# Redesigning a nanobody against a rubrerythrin family protein

The target is a rubrerythrin family protein from Bacillota.

Target sequence: MLSGGVKMFTDFNKFIMDLQTAINGESEAIEFYNKLLEIAPCEEARDFIRHIRDDEMKHYRMFTQLYISLCGRPPVVMEPQVRVTEFCRDVKKAVKDELEAAELYRSMLLSTTNMRIRDIMFETMTDEMEHATRLTFIYSMSDCHEPECETGTN

Starting nanobody, numbered sequentially: EVQLVESGGGLVQPGGSLRLSCAASGVTFSDHDMGWFRQAPGKGREFVATHMYEGGEGRTNYADSVKGRFTISRDNAGNSVYLQMNSLRAEDTAVYYCLFWGEDDERGYLYKFYWGQGTQVTVSS

The two are predicted to dock like this:
């Protein structure tokens, strides 16, 4: 131990709260993408969505193990209550959610000096950025162009 | 019914070795992760080791305090997890718990967690 110790976390309690948020978000994402698959318009969209869903399952497992190793107990995860009703609108929402997740994971990466944890956060952050790209692509290739982006007066 | 039965605890002198076992019944291990935790008197429960099954060798993780001295391993049949504890020290004295988790058959993607009842390890001269 160095003099005064090297802090592993900027704020351990905040990291644990963020990790719990991440776990909840990943479990919700798995359910969301399972339901989105049911209404996807073509096989290419389904392939992308499966890839994203499989990555979210990987993230859920990685974050759960990390939480257990840091807290000495399993996380509490409530059953997700997710509604998927319209493909185009829900894909657009998913793009935003993936970008927000990437931002959260980046903040978690920057809050720790533990190299293993930083590697986990880097992998998952860049996965979420890739997911946003995949979702944007399937939005553009699906007949999703709607005039609901503000059309005037601002 | 899923049951976890720990064994192998006991009294050992400093520098000695013990091998803890945790046997699971009522569930198939093949897609499940496992870990060992400990709780010393007057302290909170702390992580010791995890084994993440990835087909074949798996992935292990250890608390810094036990690295190089403890080894987690899994039975090829997937029904048991072990903790080989070498070079034991007085500070390793604790109740050791196994934890087993994986996807719940009824819920699909949420994990279900099972704790053993614990086995006492005492390192004393």
């Amino acid at each position: 131990m160095l003099s005064g110790g090297v802090k592993m976390f900027t704020d351990f309690n905040k990291f644990i709260m963020d990790l719990q948020t991440a776990i909840n978000g990943e479990s919700e994402a798995i359910e969301f993408y399972n339901k989105l698959l049911e209404i996807a318009p073509c096989e290419e969209a389904r392939d992308f969505i499966r890839h994203i869903r499989d990555d979210e399952m990987k993230h859920y497992r990685m974050f759960t193990q990390l939480y257990i190793s840091l807290c000495g107990r399993p996380p509490v995860v409530m059953e997700p209550q997710v509604r998927v009703t319209e493909f185009c609108r829900d894909v657009k929402k998913a793009v935003k959610d993936e970008l927000e997740a990437a931002e959260l994971y980046r903040s978690m990466l920057l809050s720790t000096t533990n190299m293993r944890i930083r590697d986990i956060m880097f992998e998952t952050m860049t996965d979420e950025m890739e997911h946003a790209t995949r979702l944007t692509f399937i939005y553009s290739m699906s007949d999703c162009h709607e005039p609901e982006c503000e059309t005037g007066t601002n | 019914e899923v049951q976890l039965v720990e064994s192998g605890g006991g009294l050992v002198q400093p520098g000695g070795s013990l091998r803890l076992s945790c046997a699971a019944s009522g569930v198939t291990f093949s897609d499940h992760d496992m870990g060992w935790f400990r709780q010393a008197p007057g302290k909170g429960r702390e992580f010791v080791a995890t084994h993440m099954y990835e087909g074949g060798e798996g992935r292990t993780n250890y608390a810094d305090s036990v690295k190089g001295r403890f080894t987690i391993s899994r039975d090829n049949a997937g029904n048991s997890v072990y903790l080989q504890m070498n070079s034991l020290r007085a500070e390793d004295t604790a109740v050791y718990y196994c934890l087993f988790w994986g996807e719940d058959d009824e819920r699909g993607y949420l994990y279900k967690f099972y704790w053993g009842q614990g086995t006492q390890v005492t390192v004393s001269s």

All structures and binding outcomes here are computer predictions, not laboratory measurements.

## 1. W101N and L110K

In the binder's CDR3 loop, W101 rests against target I68, and L110 against target E79. Is W101N/L110K a gain-of-binding variant?

Prediction: No, it loses binding heavily. No reliable pose emerges to explain why. The starting design remains the incumbent, the best so far and the basis for the next step.

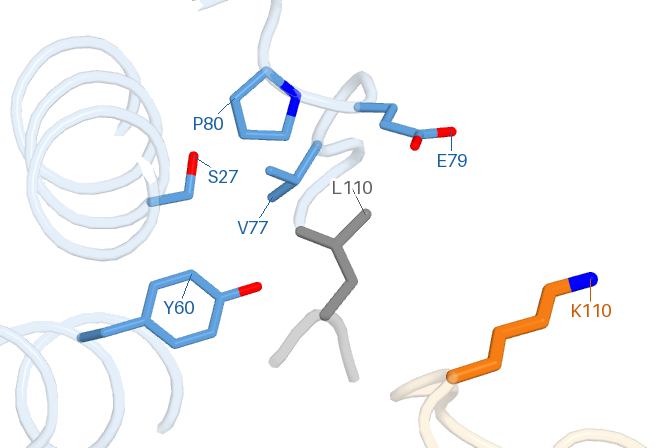
L110K overlaid on the earlier pose near target E79, with the old side chain gray, the new orange and target residues blue. Here and below, any dashes link polar atoms that lie close in one sampled model; some don't hold up in repeat predictions, and the text doesn't count them.

## 2. E54V, L99V and F113N

CDR2's E54 grazes target R61. In CDR3, L99 contacts target I68, and F113 covers target T64, I68 and P74. Would these changes set the binder back?

Prediction: Yes, binding worsens. In a different pose, N113 meets target V76 and hydrogen-bonds to the V77 backbone, while neither new valine holds a contact. Lost nonpolar packing around I68 may contribute.

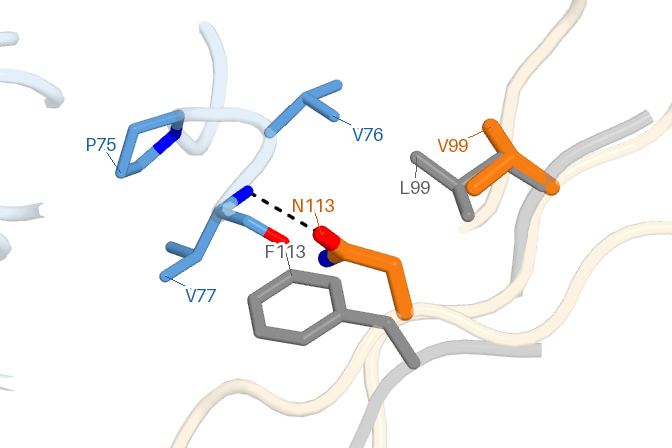
F113N and L99V near target P75, V76 and V77, with the old binder overlaid on the new pose.

## 3. R107S and L110I

CDR3's R107 has no lasting partner, while L110 touches target E79. What happens to affinity with R107S/L110I?

Prediction: It falls sharply. The variant cannot be placed reliably, leaving the cause unclear.

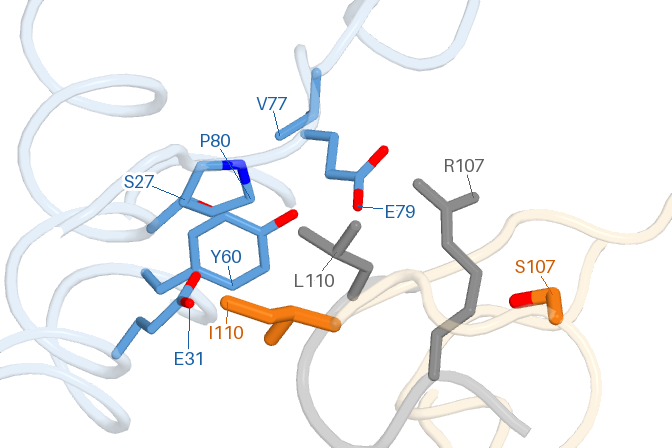
L110I and R107S near target E31, E79 and P80.

## 4. H32Y, M52R and Y53R

CDR1's H32 makes no consistent contact. In CDR2, M52 lies against target R61 and Q65, and Y53 shares a backbone hydrogen bond with R61. Is binding preserved in this variant?

Prediction: No, it is reduced. R52 keeps only target Q65, R53 disengages, and binder D33 loses its salt bridge to target R61. Two added positive charges probably sit poorly beside that arginine.

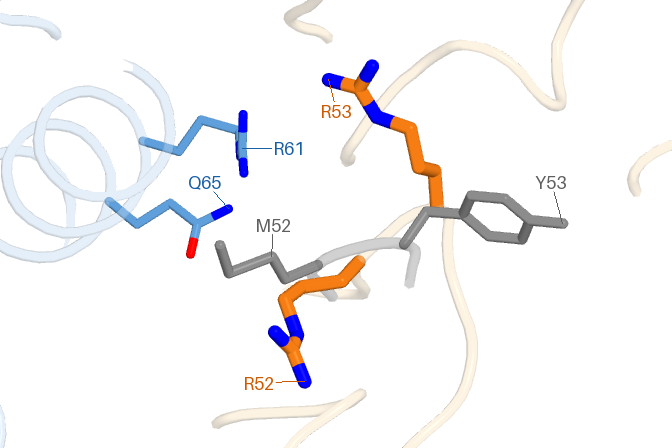
M52R and Y53R beside target R61 and Q65.

## 5. E103F and G108P

In CDR3, E103 only brushes target M57, and G108 has no regular partner. Should E103F/G108P count as a gain-of-binding variant?

Prediction: Yes, it gains greatly and becomes the incumbent. F103 nestles against target I30, M57, Y60 and R61, whose nonpolar portions plausibly suit a ring better than a carboxylate. P108 makes only glancing contacts but may stiffen the loop, and binder R107 gains a salt bridge to target E79. Either change could be responsible.

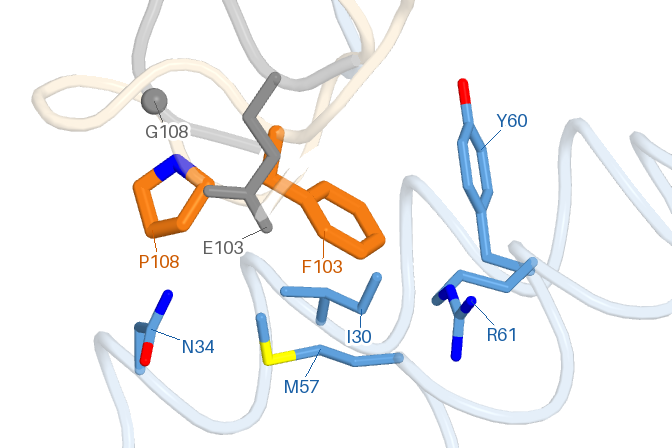
E103F and G108P with target I30, N34, M57, Y60 and R61.

## 6. M52T and L99Y

Binder M52 leans on target R61 and Q65, while L99 now just skims target P74. Would M52T/L99Y be a step backward?

Prediction: Yes, binding worsens severely. Without a dependable pose, the contacts offer no explanation.

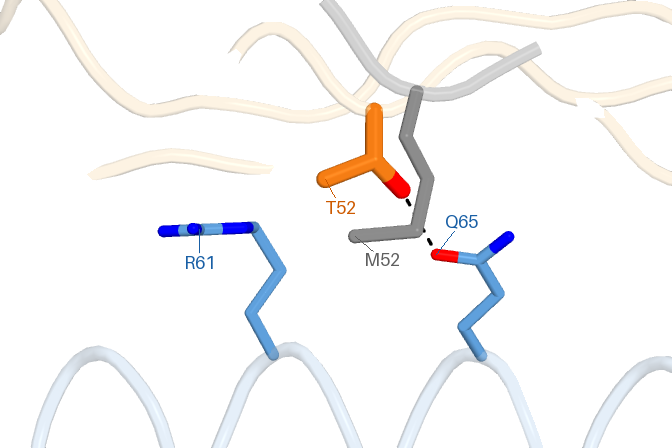
M52T beside target R61 and Q65.

## 7. F103Y and P108V

Binder F103 sits against target I30, M57, Y60 and R61, and P108 grazes target I30, N34 and M57. How does affinity respond to F103Y/P108V?

Prediction: It drops steeply. Y103 retains only target M57 and Y60, while V108 keeps proline's faint contacts. Tyrosine's hydroxyl may fit this patch poorly, or the loop may miss proline's rigidity.

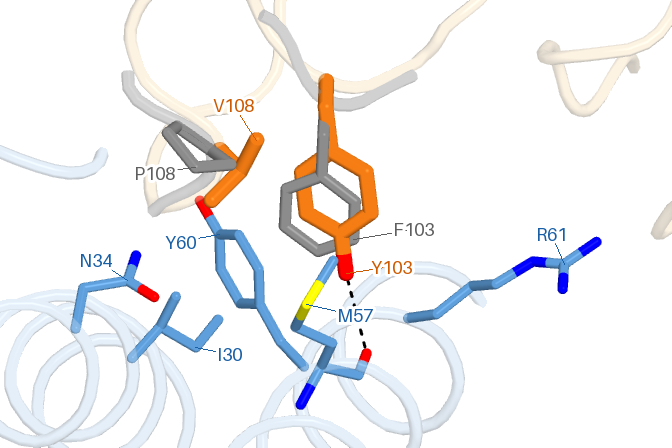
F103Y and P108V with target I30, N34, M57, Y60 and R61.

## 8. Y53E, F103V and F113Y

Binder Y53 brushes target R61, F103 occupies the patch around target Y60, and F113 meets target T64 and P74. Does binding survive these changes?

Prediction: No, it is greatly reduced. No trustworthy pose forms. Losing the ring at 103 is one possible cause, but the changes cannot be separated.

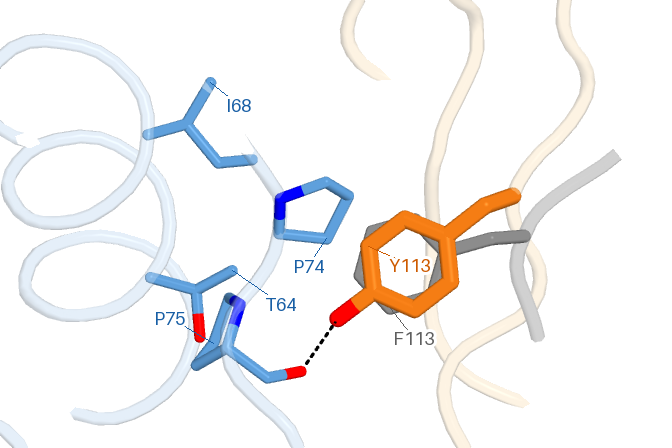
F113Y near target T64, I68, P74 and P75.

## 9. D33Y and R107H

CDR1's D33 forms a salt bridge with target R61, as CDR3's R107 does with target E79. Does D33Y/R107H gain binding?

Prediction: No, it loses a great deal. The pose is uncertain, though removing both charge pairs is a plausible reason.

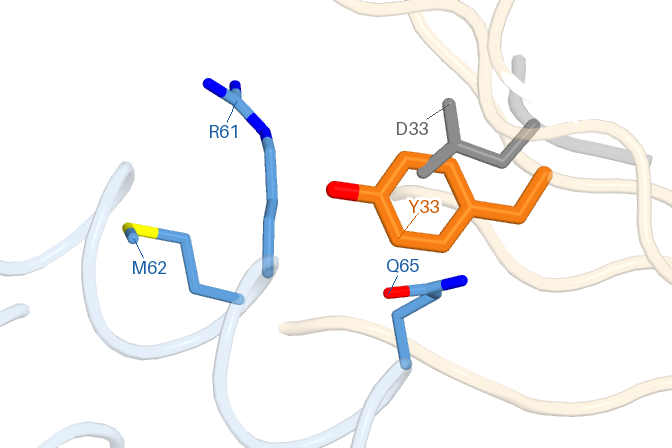
D33Y near target R61, M62 and Q65.

## 10. L99Y and Y111I

Binder L99 skims target P74, and Y111 lies across target Y60, R61 and T64. Would L99Y/Y111I be a setback?

Prediction: No, it is a step forward and the new incumbent. The pose shifts: Y99 reaches target I68, I111 meets target P75, and binder W101 spreads onto target R61, T64 and Q65. This broader tryptophan packing may outweigh losses that include binder R107's salt bridge.

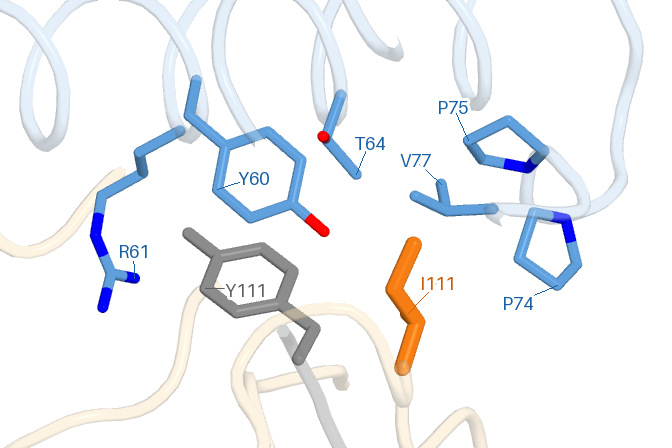
Y111I with target Y60, R61, T64 and P75.

## 11. M52T, E57R and K112L

Binder M52 now contacts target R61, M62 and Q65. Neither CDR2's E57 nor CDR3's K112 has a stable partner. What happens to affinity when all three change?

Prediction: It rises, and all three are carried forward. T52 only grazes target Q65, while R57 and L112 remain unengaged, so the benefit may be indirect: framework F37 gains target S69, and Y53 regains its backbone hydrogen bond with target R61. M52T and L99Y, which lost together in step 6, now share the incumbent, suggesting that their surroundings matter.

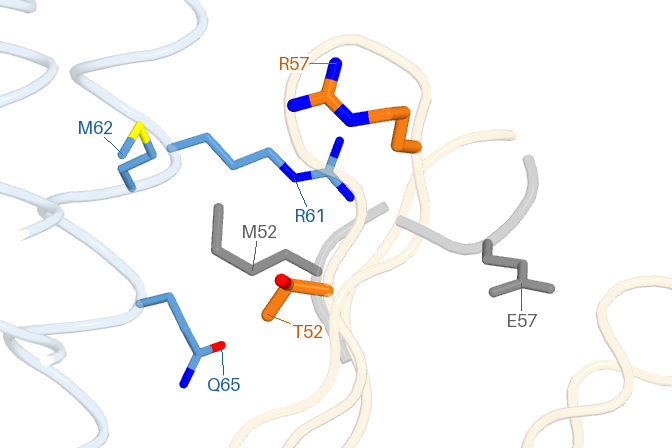
M52T and E57R with target R61, M62 and Q65.

## 12. D33Y and Y109E

Binder D33 pairs with target R61. CDR3's Y109 lines the target loop from V77 to P80 and shares a backbone hydrogen bond with target Y60. Is binding preserved in D33Y/Y109E?

Prediction: No, it is much reduced. Y33 cannot form the salt bridge. E109 keeps the backbone bond but packs only against target P80, and its charge probably repels nearby target E79.

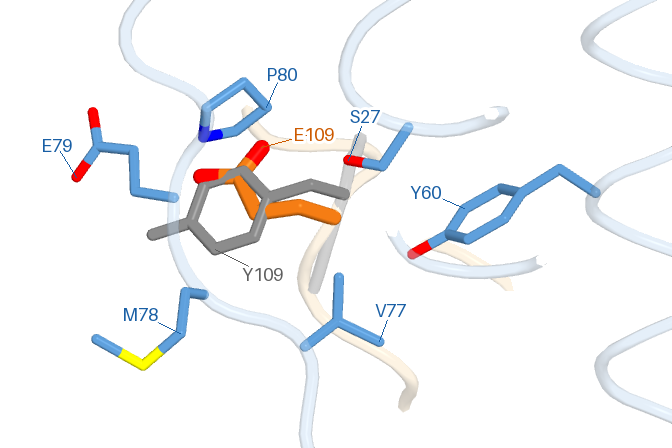
Y109E beside target Y60 and V77 through P80.

## 13. T52M, W101F and F113L

Binder T52 brushes target Q65. W101 spans target R61, T64, Q65 and I68, hydrogen-bonding to Q65, and F113 touches target I68 and P74. Is this a gain-of-binding variant?

Prediction: No, the loss is large. M52 reaches target R61 and M62, but F101 gives up R61 and the hydrogen bond, and L113 leaves target I68. The smaller CDR3 side chains likely cover the helix less well, and phenylalanine lacks tryptophan's ring NH.

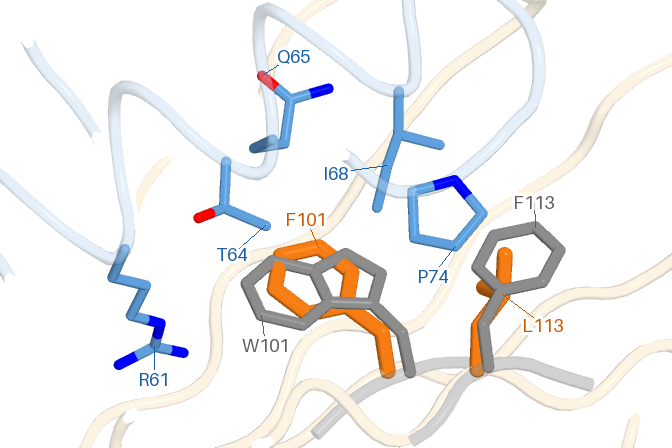
W101F and F113L with target R61, T64, Q65, I68 and P74.

## 14. R59A and I111W

CDR2's R59 has no persistent contact, while CDR3's I111 sits against target T64 and P75. Would R59A/I111W be a step backward?

Prediction: Yes, binding worsens drastically. No convincing pose appears. Tryptophan may be too bulky here, though tyrosine fits in the earlier pose and R59A could also matter.

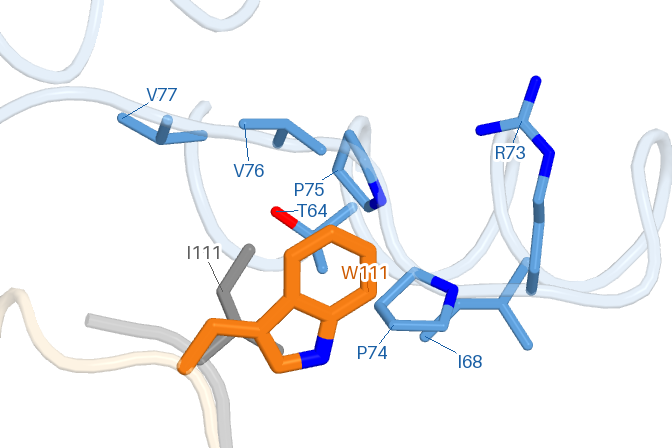
I111W overlaid on the earlier pose near target T64, P74 and P75.

## 15. T50S, Y53H and Y109H

CDR2's T50 packs against and hydrogen-bonds to target Q65, Y53 has its backbone bond with target R61, and Y109 lines target V77 through P80. What do these changes do to affinity?

Prediction: It falls. S50 and H53 lose those hydrogen bonds, and H109 lets go of target V77 and M78. Each replacement is smaller, which probably loosens the fit.

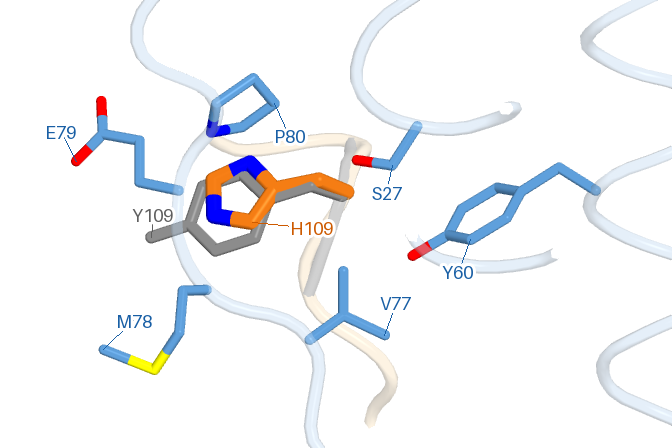
Y109H beside target Y60 and V77 through P80.

## 16. P108L, Y109V and I111L

In CDR3, P108 grazes target Y60, Y109 follows target V77 through P80, and I111 contacts target T64 and P75. Does this variant preserve binding?

Prediction: No, it is sharply reduced. The binder has no clear placement, so lost aromatic packing or altered loop shape are only guesses.

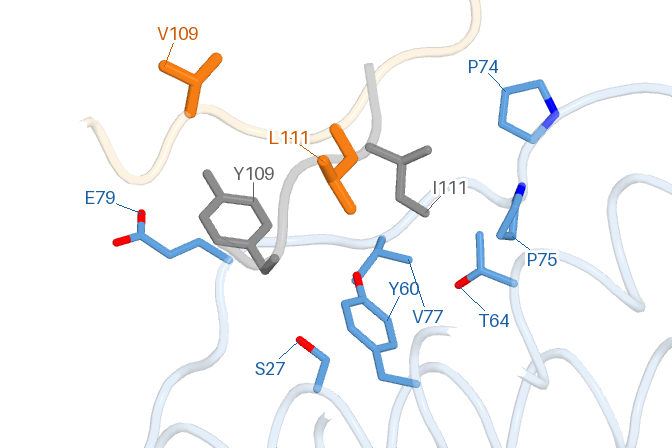
Y109V and I111L overlaid on the earlier pose near target Y60, T64, P75 and V77.

## 17. W101H and Y109N

Binder W101 covers the target helix around Q65, and Y109 covers the target loop around M78. Should W101H/Y109N be considered a gain-of-binding variant?

Prediction: No, it loses binding heavily. H101 retains only target I68, N109 trades its loop packing for contact and hydrogen bonds with target S27, and binder D33's salt bridge disappears. The new polar contacts apparently cannot replace two broad aromatic surfaces.

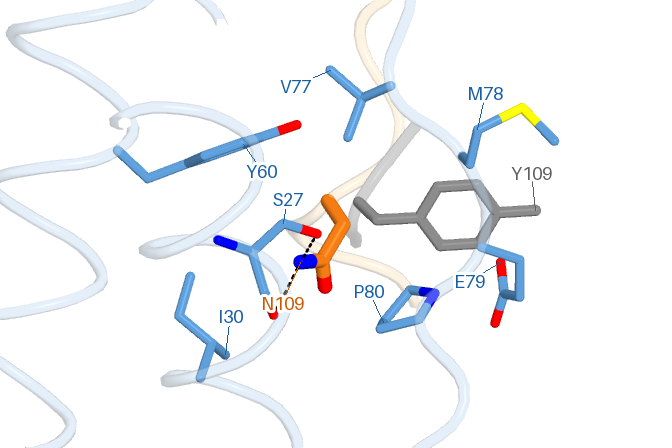
Y109N with target S27, Y60 and V77 through P80.

## What this target wants

The best design comes from step 11 and carries M52T, E57R, L99Y, E103F, G108P, Y111I and K112L. Its interface is modelled confidently, and it is predicted to bind far better than the start.

Final sequence: EVQLVESGGGLVQPGGSLRLSCAASGVTFSDHDMGWFRQAPGKGREFVATHTYEGGRGRTNYADSVKGRFTISRDNAGNSVYLQMNSLRAEDTAVYYCYFWGFDDERPYLILFYWGQGTQVTVSS

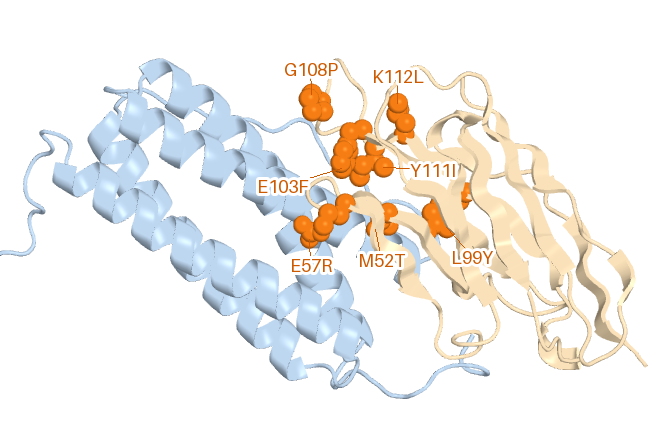
The final complex, with the target pale blue, the binder pale orange and changed side chains as orange spheres.

The predictions favor an aromatic CDR3 spread over the target's helix and adjoining loop. W101 covers target R61, T64, Q65 and I68, with Y99 and F113 also on I68. F103 meets target Y60 and R61, and Y109 lines target V77 through P80. Alongside these rings, the more compact I111 fits against target T64 and P75.

They also favor specific polar partners: an acidic D33 for target R61, hydrogen bonds from T50, Y99 and W101 to target Q65, and one from framework N61 to target R116. Framework F37 and F47 add packing around target S69, though no step tests the framework.

The predictions argue against shrinking the rings at binder positions 101, 103, 109 and 113, removing D33's charge, or placing like charges beside target R61 or E79. Every step combines changes, so these preferences for individual positions remain inferences.